# Shaping a minibinder against a clover resistance protein

The starting design is a 65-residue minibinder that rests two helices and a strand against its target, a CC-NBS-LRR disease resistance protein from Trifolium medium, possibly just one domain of it. Every structure and outcome described here is a computed prediction, with nothing measured.

Target sequence: MLKHLHIKDIPGILTLQWIEGAAETLETLTIYDLPNLQTLPECLITMTRLKRLDIVGCHQLLNLPSDIHLLADLEYLVINECPELCRKCDPQSGEYWPMIAHIKTVLIGEPRGQDEE

Starting design: QRRRDLHEEVRERREDIEYEEEKFPDDDAFVFEDGTLIINSKNVTDEEDAERIFREALEYLRENQ

In silico complex, binder last:
């Protein structure tokens, strides 16, 4: 069973709908540095086993699906280096915060970028 | 403290992925017994190739469980 999917640094990736074949088994989805990815896959909200979602360096992603709160097992959400998503998920002012605030661990980076050490 | 944890987490994940990619520069993907798939960005730049590799890995894992 495919449980953990890591995709990094493939500029040719424009969509992720093709990962739906693993949606019912995935526990971890890590998408790093996909500069031309504009949307998250619709199957994301069907990933009921998903425990960790990392979205880092996806500069053109604008939206989270509103139904992300239905992922009852999701325990870690990491969003970094995604300017619009980081702004929208900000704990103090982000319009997406109410739908992710219940997640056990939420790490949201700065909207305008971050320091790497 | 939280900012250090986030930066450390992201850096470690990038380094782990890069290490696997550099260790086997000719491989298109890395499939592990624990059900982990890493698509090797050194050799895969096209979405159609990434999708093909994903499907092959999924079939492999289903056949070997």
């Amino acid at each position: 069973m495919l449980k953990h999917l890591h995709i990094k640094d493939i500029p040719g990736i424009l969509t992720l709908q093709w990962i739906e074949g693993a949606a019912e088994t995935l526990e971890t989805l890590t998408i790093y540095d996909l500069p031309n990815l504009q949307t998250l896959p619709e199957c994301l909200i069907t990933m009921t086993r998903l425990k960790r979602l990392d979205i880092v360096g996806c500069h053109q992603l604008l939206n989270l699906p509103s139904d992300i709160h239905l992922l009852a097992d999701l325990e870690y959400l990491v969003i970094n280096e995604c300017p619009e998503l980081c702004r929208k998920c900000d704990p103090q002012s982000g319009e997406y915060w109410p739908m992710i605030a219940h997640i056990k661990t939420v790490l949201i980076g700065e909207p305008r970028g971050q320091d790497e050490e | 403290q939280r900012r250090r944890d986030l930066h450390e987490e992201v850096r470690e994940r990038r380094e782990d992925i890069e290490y696997e990619e550099e260790k086997f520069p000719d491989d298109d993907a890395f499939v592990f017994e624990d059900g982990t798939l890493i698509i090797n960005s050194k050799n895969v730049t096209d979405e159609e190739d990434a999708e093909r590799i994903f499907r092959e890995a999924l079939e492999y894992l289903r056949e070997n469980q």

The binder's first helix lies across the target's sheet, from Leu107 to Tyr32 and Lys8. Its second strand pairs with the target's backbone from Lys3 to His6, and its second helix covers the target's Leu2 and Trp18. Below, mutations are always in the binder, and target residues are identified as such.

## The helices and their neighboring loops

Q: The first candidate changes Arg13 to Met and Glu47 to Asp. Arg13 touches the target's Thr30 and Tyr32, near its positive Arg52; Glu47 hydrogen-bonds to the target's Leu14 and Thr15 and touches its Trp18. What happens?

A: The modelled interface improves, and this becomes the working design. Met13 lies against the target's His6 and Tyr32, while Asp47 keeps the hydrogen bonds and adds one to the target's Trp18. Less charge repulsion and a better-fitting short acid may both contribute.

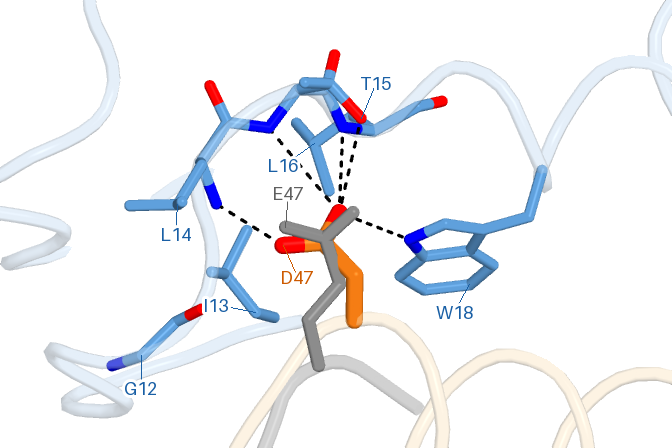
Glu47 to Asp, with the old side chain gray, the new one orange and target residues, including Leu14, Thr15 and Trp18, blue. These views use one predicted model apiece and draw its polar contacts as dashes; only those that persist from model to model count as bonds in the text.

Q: Asp5 has no steady partner, and Ser41 touches the target's Asp9. What about Asp5 to Met with Ser41 to Tyr?

A: The modelled interface deteriorates sharply. Met5 reaches the target's Leu107 and Tyr41 stays against its Asp9, so the contacts offer no clear explanation.

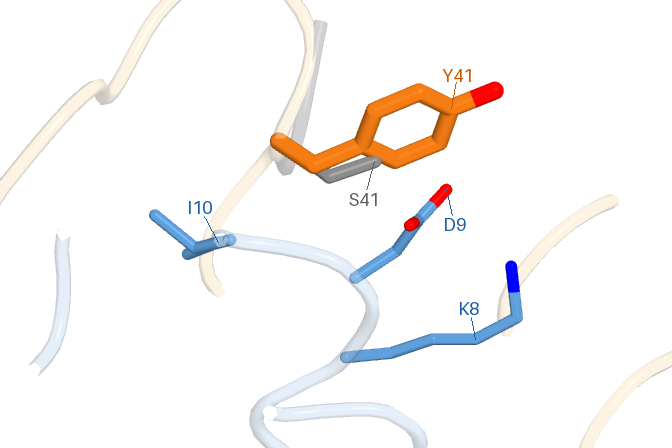
Ser41 to Tyr, beside the target's Lys8, Asp9 and Ile10.

Q: Val44 rests on the target's Ile10, while Asp49 makes no lasting contact. How do Val44 to Ile and Asp49 to Glu fare?

A: The modelled interface deteriorates. Neither position changes partners, leaving the cause unclear.

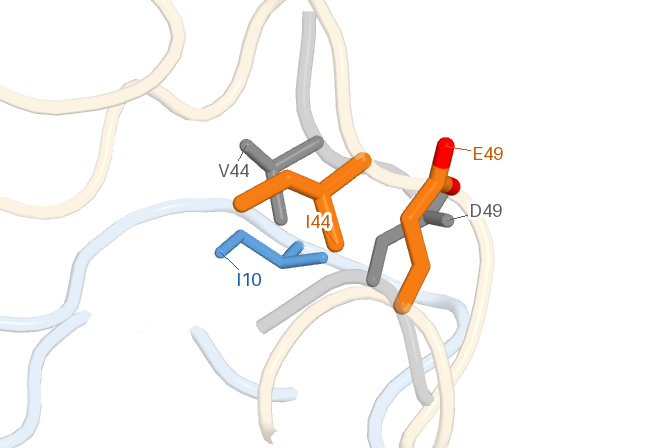
Val44 to Ile and Asp49 to Glu, with the target's Ile10.

Q: Arg3 forms a salt bridge with the target's Glu110, and Leu6 lies against its Asn80 and Leu107. What follows from Arg3 to His and Leu6 to Pro?

A: The modelled interface deteriorates greatly. His3 has no steady partner, and Pro6 retains only the target's Leu107. Proline lacks a backbone hydrogen-bond donor and may also distort the helix.

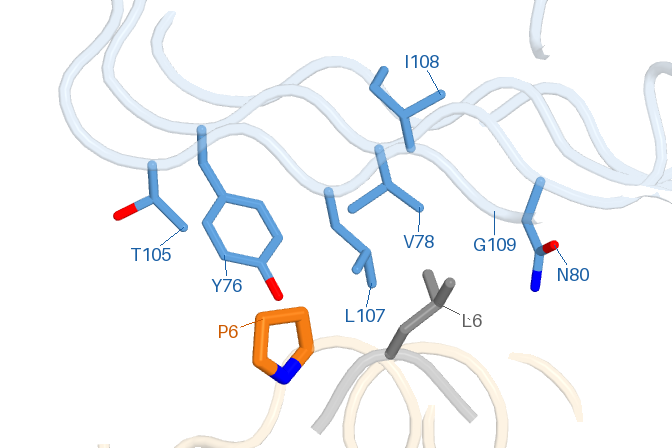
Leu6 to Pro, near the target's Val78, Asn80 and Leu107.

Q: With those same contacts in play, what about Arg3 to Ala and Leu6 to Asn?

A: Again the modelled interface deteriorates steeply. Ala3 touches the target's Glu110 without a salt bridge, and Asn6 hydrogen-bonds to its Ile79, Asn80 and Leu107. These bonds apparently cannot replace leucine's nonpolar packing, arginine's reach and charge, or both.

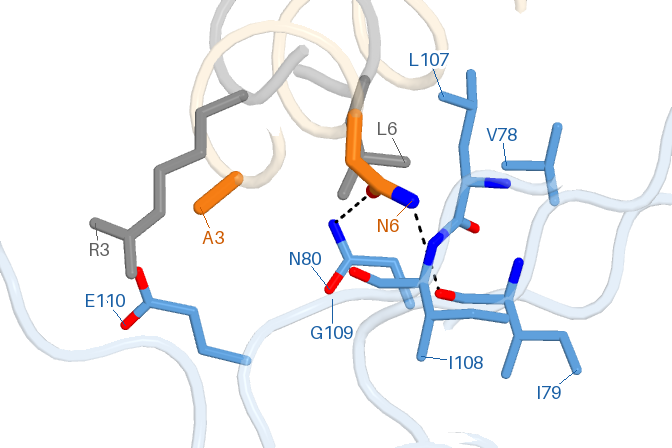
Leu6 to Asn and Arg3 to Ala, with the target's Asn80, Leu107 and Glu110.

## The strand edge and the surface around the target's Trp18

Q: Ile38 sits against the target's His6, and Glu51 against its Trp18. What do Ile38 to Lys and Glu51 to Lys do?

A: The modelled interface deteriorates severely, although both lysines keep those neighbors. Losing a branched, strand-favoring residue or reversing a charge might be responsible.

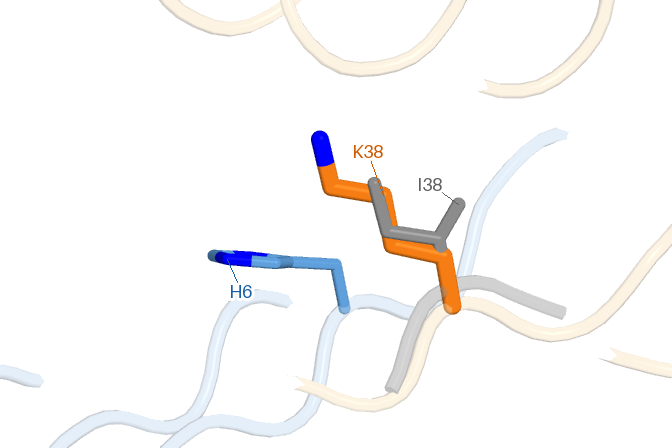
Ile38 to Lys, beside the target's His6.

Q: Ser41 touches the target's Asp9, and Asp47 hydrogen-bonds to its Leu14, Thr15 and Trp18. What comes of Ser41 to Asn with Asp47 to Glu?

A: A large deterioration of the modelled interface follows. Asn41 gains a hydrogen bond to the target's Asp9 backbone, but Glu47 lacks the one to its Trp18. The longer acid may fit less well, though the mutations cannot be separated.

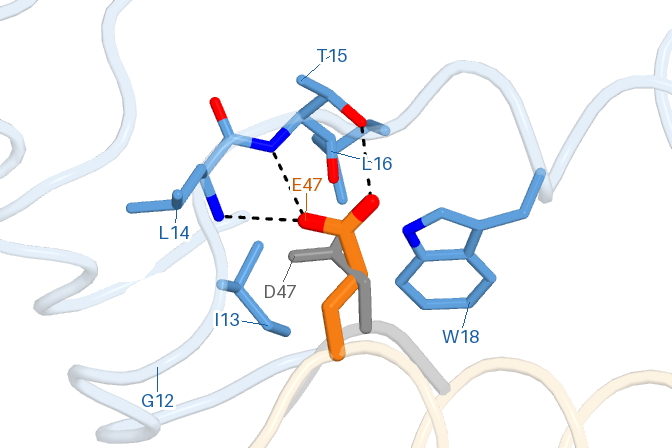
Asp47 to Glu, among the target's Leu14, Thr15 and Trp18.

Q: Ala50 and Glu51 both border the target's Trp18. How does Ala50 to Leu with Glu51 to Trp turn out?

A: The modelled interface deteriorates. Leu50 additionally reaches the target's Ile13, and Trp51 its Gln17, but the binder's Ile39 loses touch with the target's Trp18. The added bulk may disturb the surrounding fit.

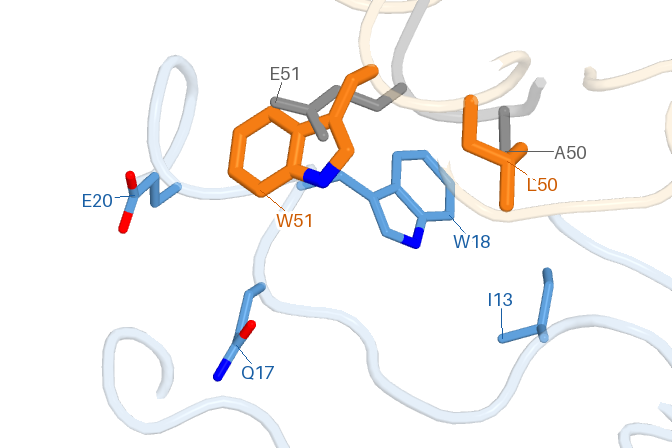
Glu51 to Trp and Ala50 to Leu, with the target's Ile13, Gln17 and Trp18.

Q: Met13 lies against the target's His6 and Tyr32; Ile39 pairs with its His6 backbone and touches its Trp18. What about Met13 to Asn and Ile39 to Thr?

A: The modelled interface deteriorates markedly. Asn13 hydrogen-bonds to the target's Tyr32 but leaves its His6, and Thr39 keeps only the backbone pairing. Smaller polar side chains probably cover these rings less well.

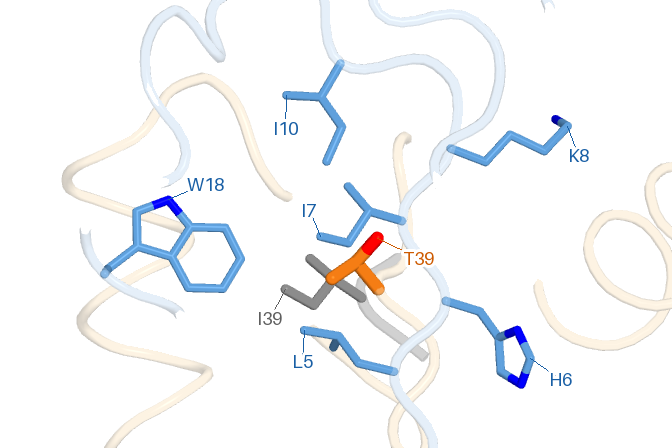
Ile39 to Thr, near the target's His6, Ile10 and Trp18.

Q: Asp5 lacks a steady partner, and Asp46 touches the target's Gly12. What is the effect of Asp5 to Ala and Asp46 to Glu?

A: The modelled interface deteriorates. Ala5 stays free, Glu46 only grazes the target, and neighboring Asp47 loses its packing against the target's Trp18. The loop may seat better with the shorter acid.

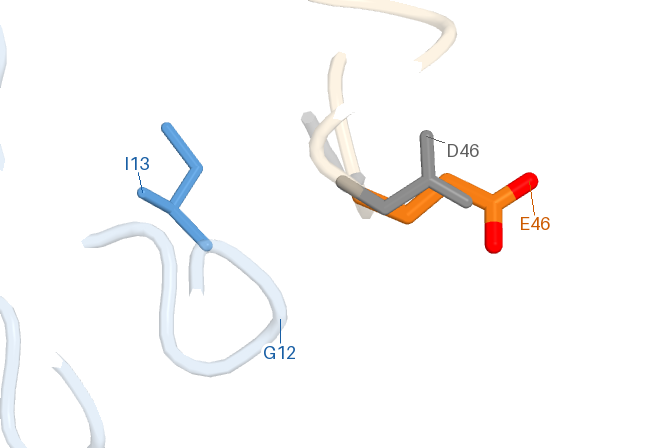
Asp46 to Glu, beside the target's Gly12 and Ile13.

## The paired strand and the rim

Q: His7 touches the target's Glu117; Ile37's predecessor in this candidate, Leu37, pairs with the target's strand and contacts its Leu2 and Leu5. What do His7 to Met and Leu37 to Ile bring?

A: The modelled interface improves, and both mutations join the working design. Met7 meets the target's Pro111, and Ile37 keeps leucine's contacts. The binder's Leu6 gains the target's Val78 and Thr105, while Arg3 trades the target's Glu110 for its Leu107. A reseated helix or isoleucine's preference for strands could explain the gain.

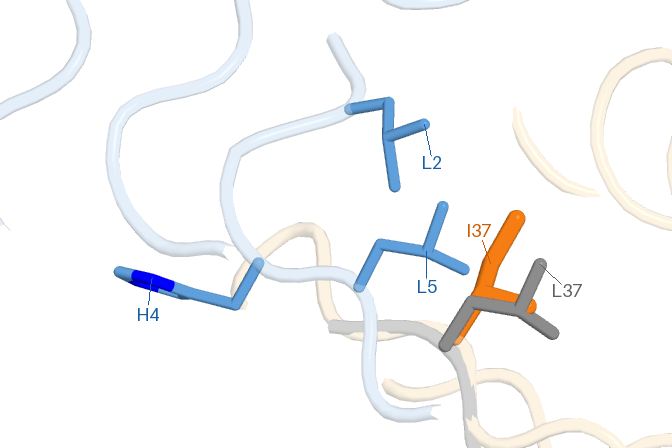
Leu37 to Ile, with the target's Leu2, His4 and Leu5.

Q: Arg4 has no lasting contact, and Asp34 only brushes the target's Lys3 and His4. What about Arg4 to Leu with Asp34 to Glu?

A: The modelled interface deteriorates. Leu4 finds no steady partner and Glu34 remains marginal, so these contacts do not account for it.

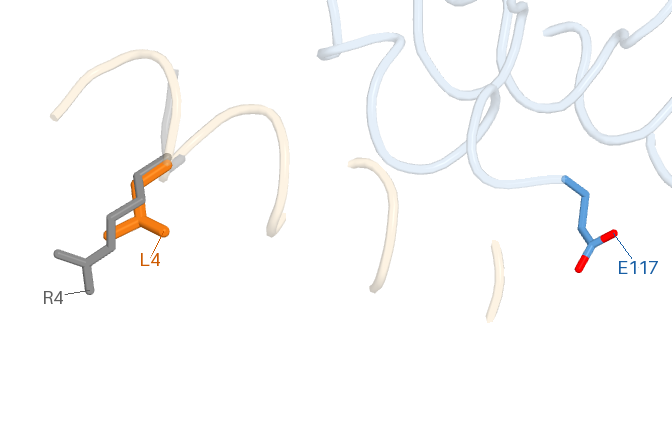
Arg4 to Leu, with the target's Glu117.

Q: Glu20 has no steady partner, and Thr45 skims the target's Ile10, Gly12 and Ile13. How do Glu20 to Leu and Thr45 to Lys fare?

A: The modelled interface is essentially unchanged, and the working design stays as it is. Neither new side chain engages the target appreciably, which probably explains the tolerance.

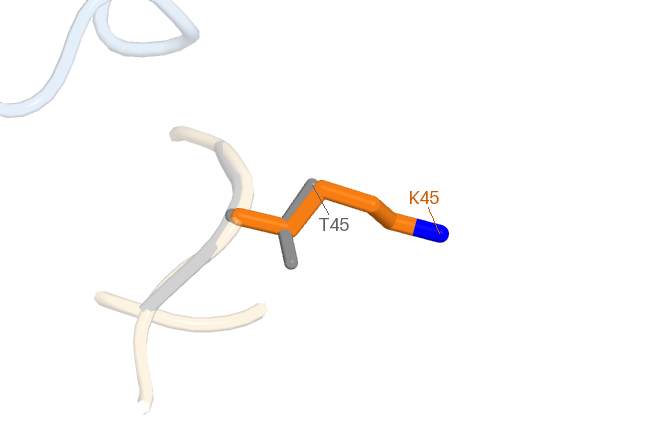
Thr45 to Lys, with no target residue close enough to draw.

Q: Arg2 grazes the target's Thr105, and Thr36 rests against its His4. What follows from Arg2 to Val and Thr36 to His?

A: The modelled interface deteriorates sharply. Val2 has no steady partner and His36 keeps threonine's neighbor, but the binder's Leu6 loses the target's Val78 and Thr105. A shifted first helix or a less stable strand may be the cause.

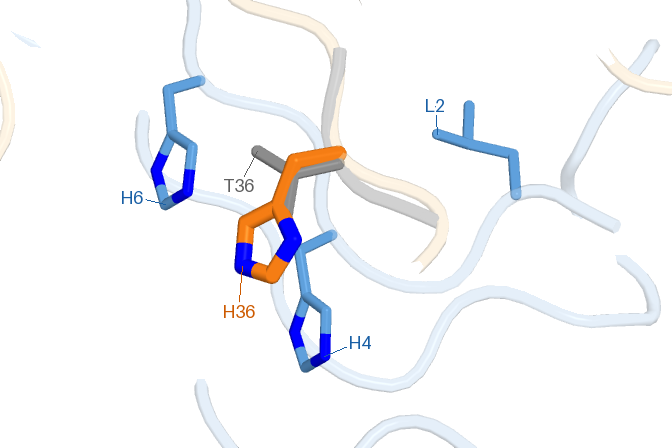
Thr36 to His, beside the target's Leu2, His4 and His6.

## The second helix and the adjoining strand

Q: Asp47 hydrogen-bonds to the target's backbone from Leu14 to Leu16 and to its Thr15 and Trp18 side chains; Ala50 touches that tryptophan. What about Asp47 to Glu with Ala50 to Ser?

A: The modelled interface deteriorates. Glu47 loses the bond to the target's Thr15 side chain, and Ser50 sits against its Ile13 and Trp18. This again suggests a preference for aspartate, although a hydroxyl in nonpolar surroundings may also cost something.

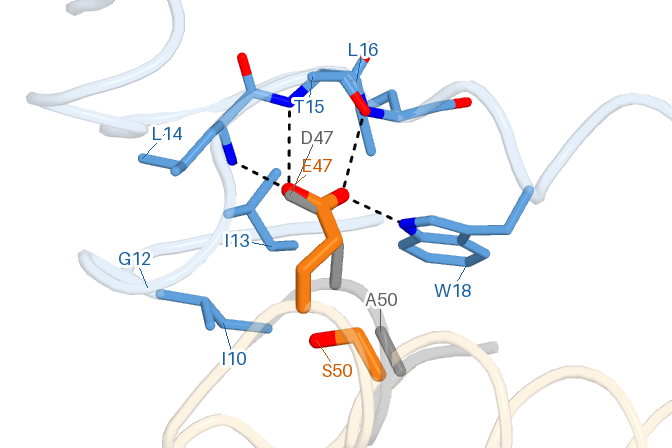
Asp47 to Glu and Ala50 to Ser, with the target's Ile13, Thr15 and Trp18.

Q: Ile38 contacts the target's His6, and Leu58 its Leu2. What do Ile38 to His and Leu58 to Ile do?

A: The modelled interface deteriorates with both contacts intact. As with lysine, position 38 may miss isoleucine's strand preference; isoleucine at 58 may also suit a helix less well.

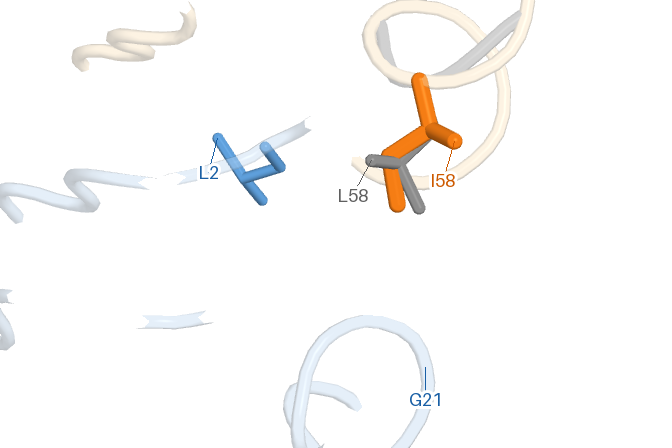
Leu58 to Ile, near the target's Leu2 and Gly21.

Q: Gln1 makes no steady contact, and Ile39 pairs with the target's His6 backbone. What comes of Gln1 to Glu and Ile39 to Arg?

A: The modelled interface deteriorates greatly. Glu1 stays free, while Arg39 keeps the pairing and touches the target's Ile7. A charge is probably unwelcome in this largely nonpolar spot.

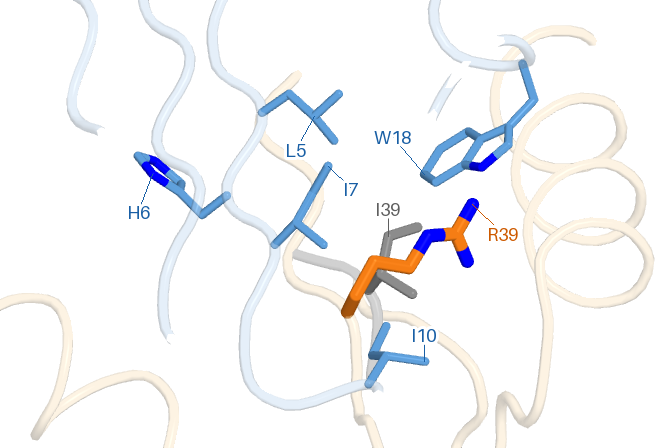
Ile39 to Arg, among the target's Leu5, Ile7, Ile10 and Trp18.

## What this target wants from a binder

The best design overall carries His7 to Met, Arg13 to Met, Leu37 to Ile and Glu47 to Asp. Its modelled interface is greatly improved over the start and is predicted with confidence.

Final design: QRRRDLMEEVREMREDIEYEEEKFPDDDAFVFEDGTIIINSKNVTDDEDAERIFREALEYLRENQ

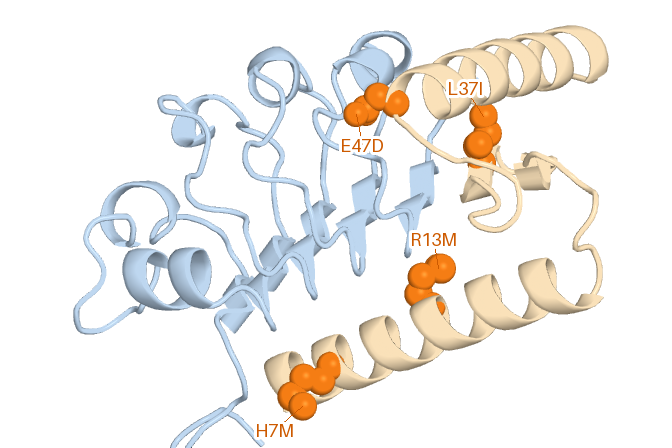
The final complex, with the target pale blue, the binder pale orange and side chains that differ from the start as orange spheres.

Because mutations come in pairs, preferences at single positions are inferences. On the first helix, the predictions favor nonpolar side chains at 6, 7, 10 and 13, covering the target from Leu107 and Pro111 to Tyr32. Salt bridges flank them, from Glu9 to the target's Arg52 and from Arg14 to its Asp33 and Glu81.

Along the strand, they favor backbone pairing supported by branched residues: threonine at 36 and isoleucine at 37 to 39. On the second helix, they favor aspartate at 47 to accept hydrogen bonds from the target's loop and Trp18, and a small alanine at 50. Phe54, Leu58 and Leu61 provide nonpolar cover for the target's Leu2.

The predictions argue against proline in the first helix, polar or charged replacements at 6, 13, 38 and 39, longer acids at 46 and 47, and extra bulk at 41, 50 and 51. An added contact or hydrogen bond does not by itself signal stronger predicted binding.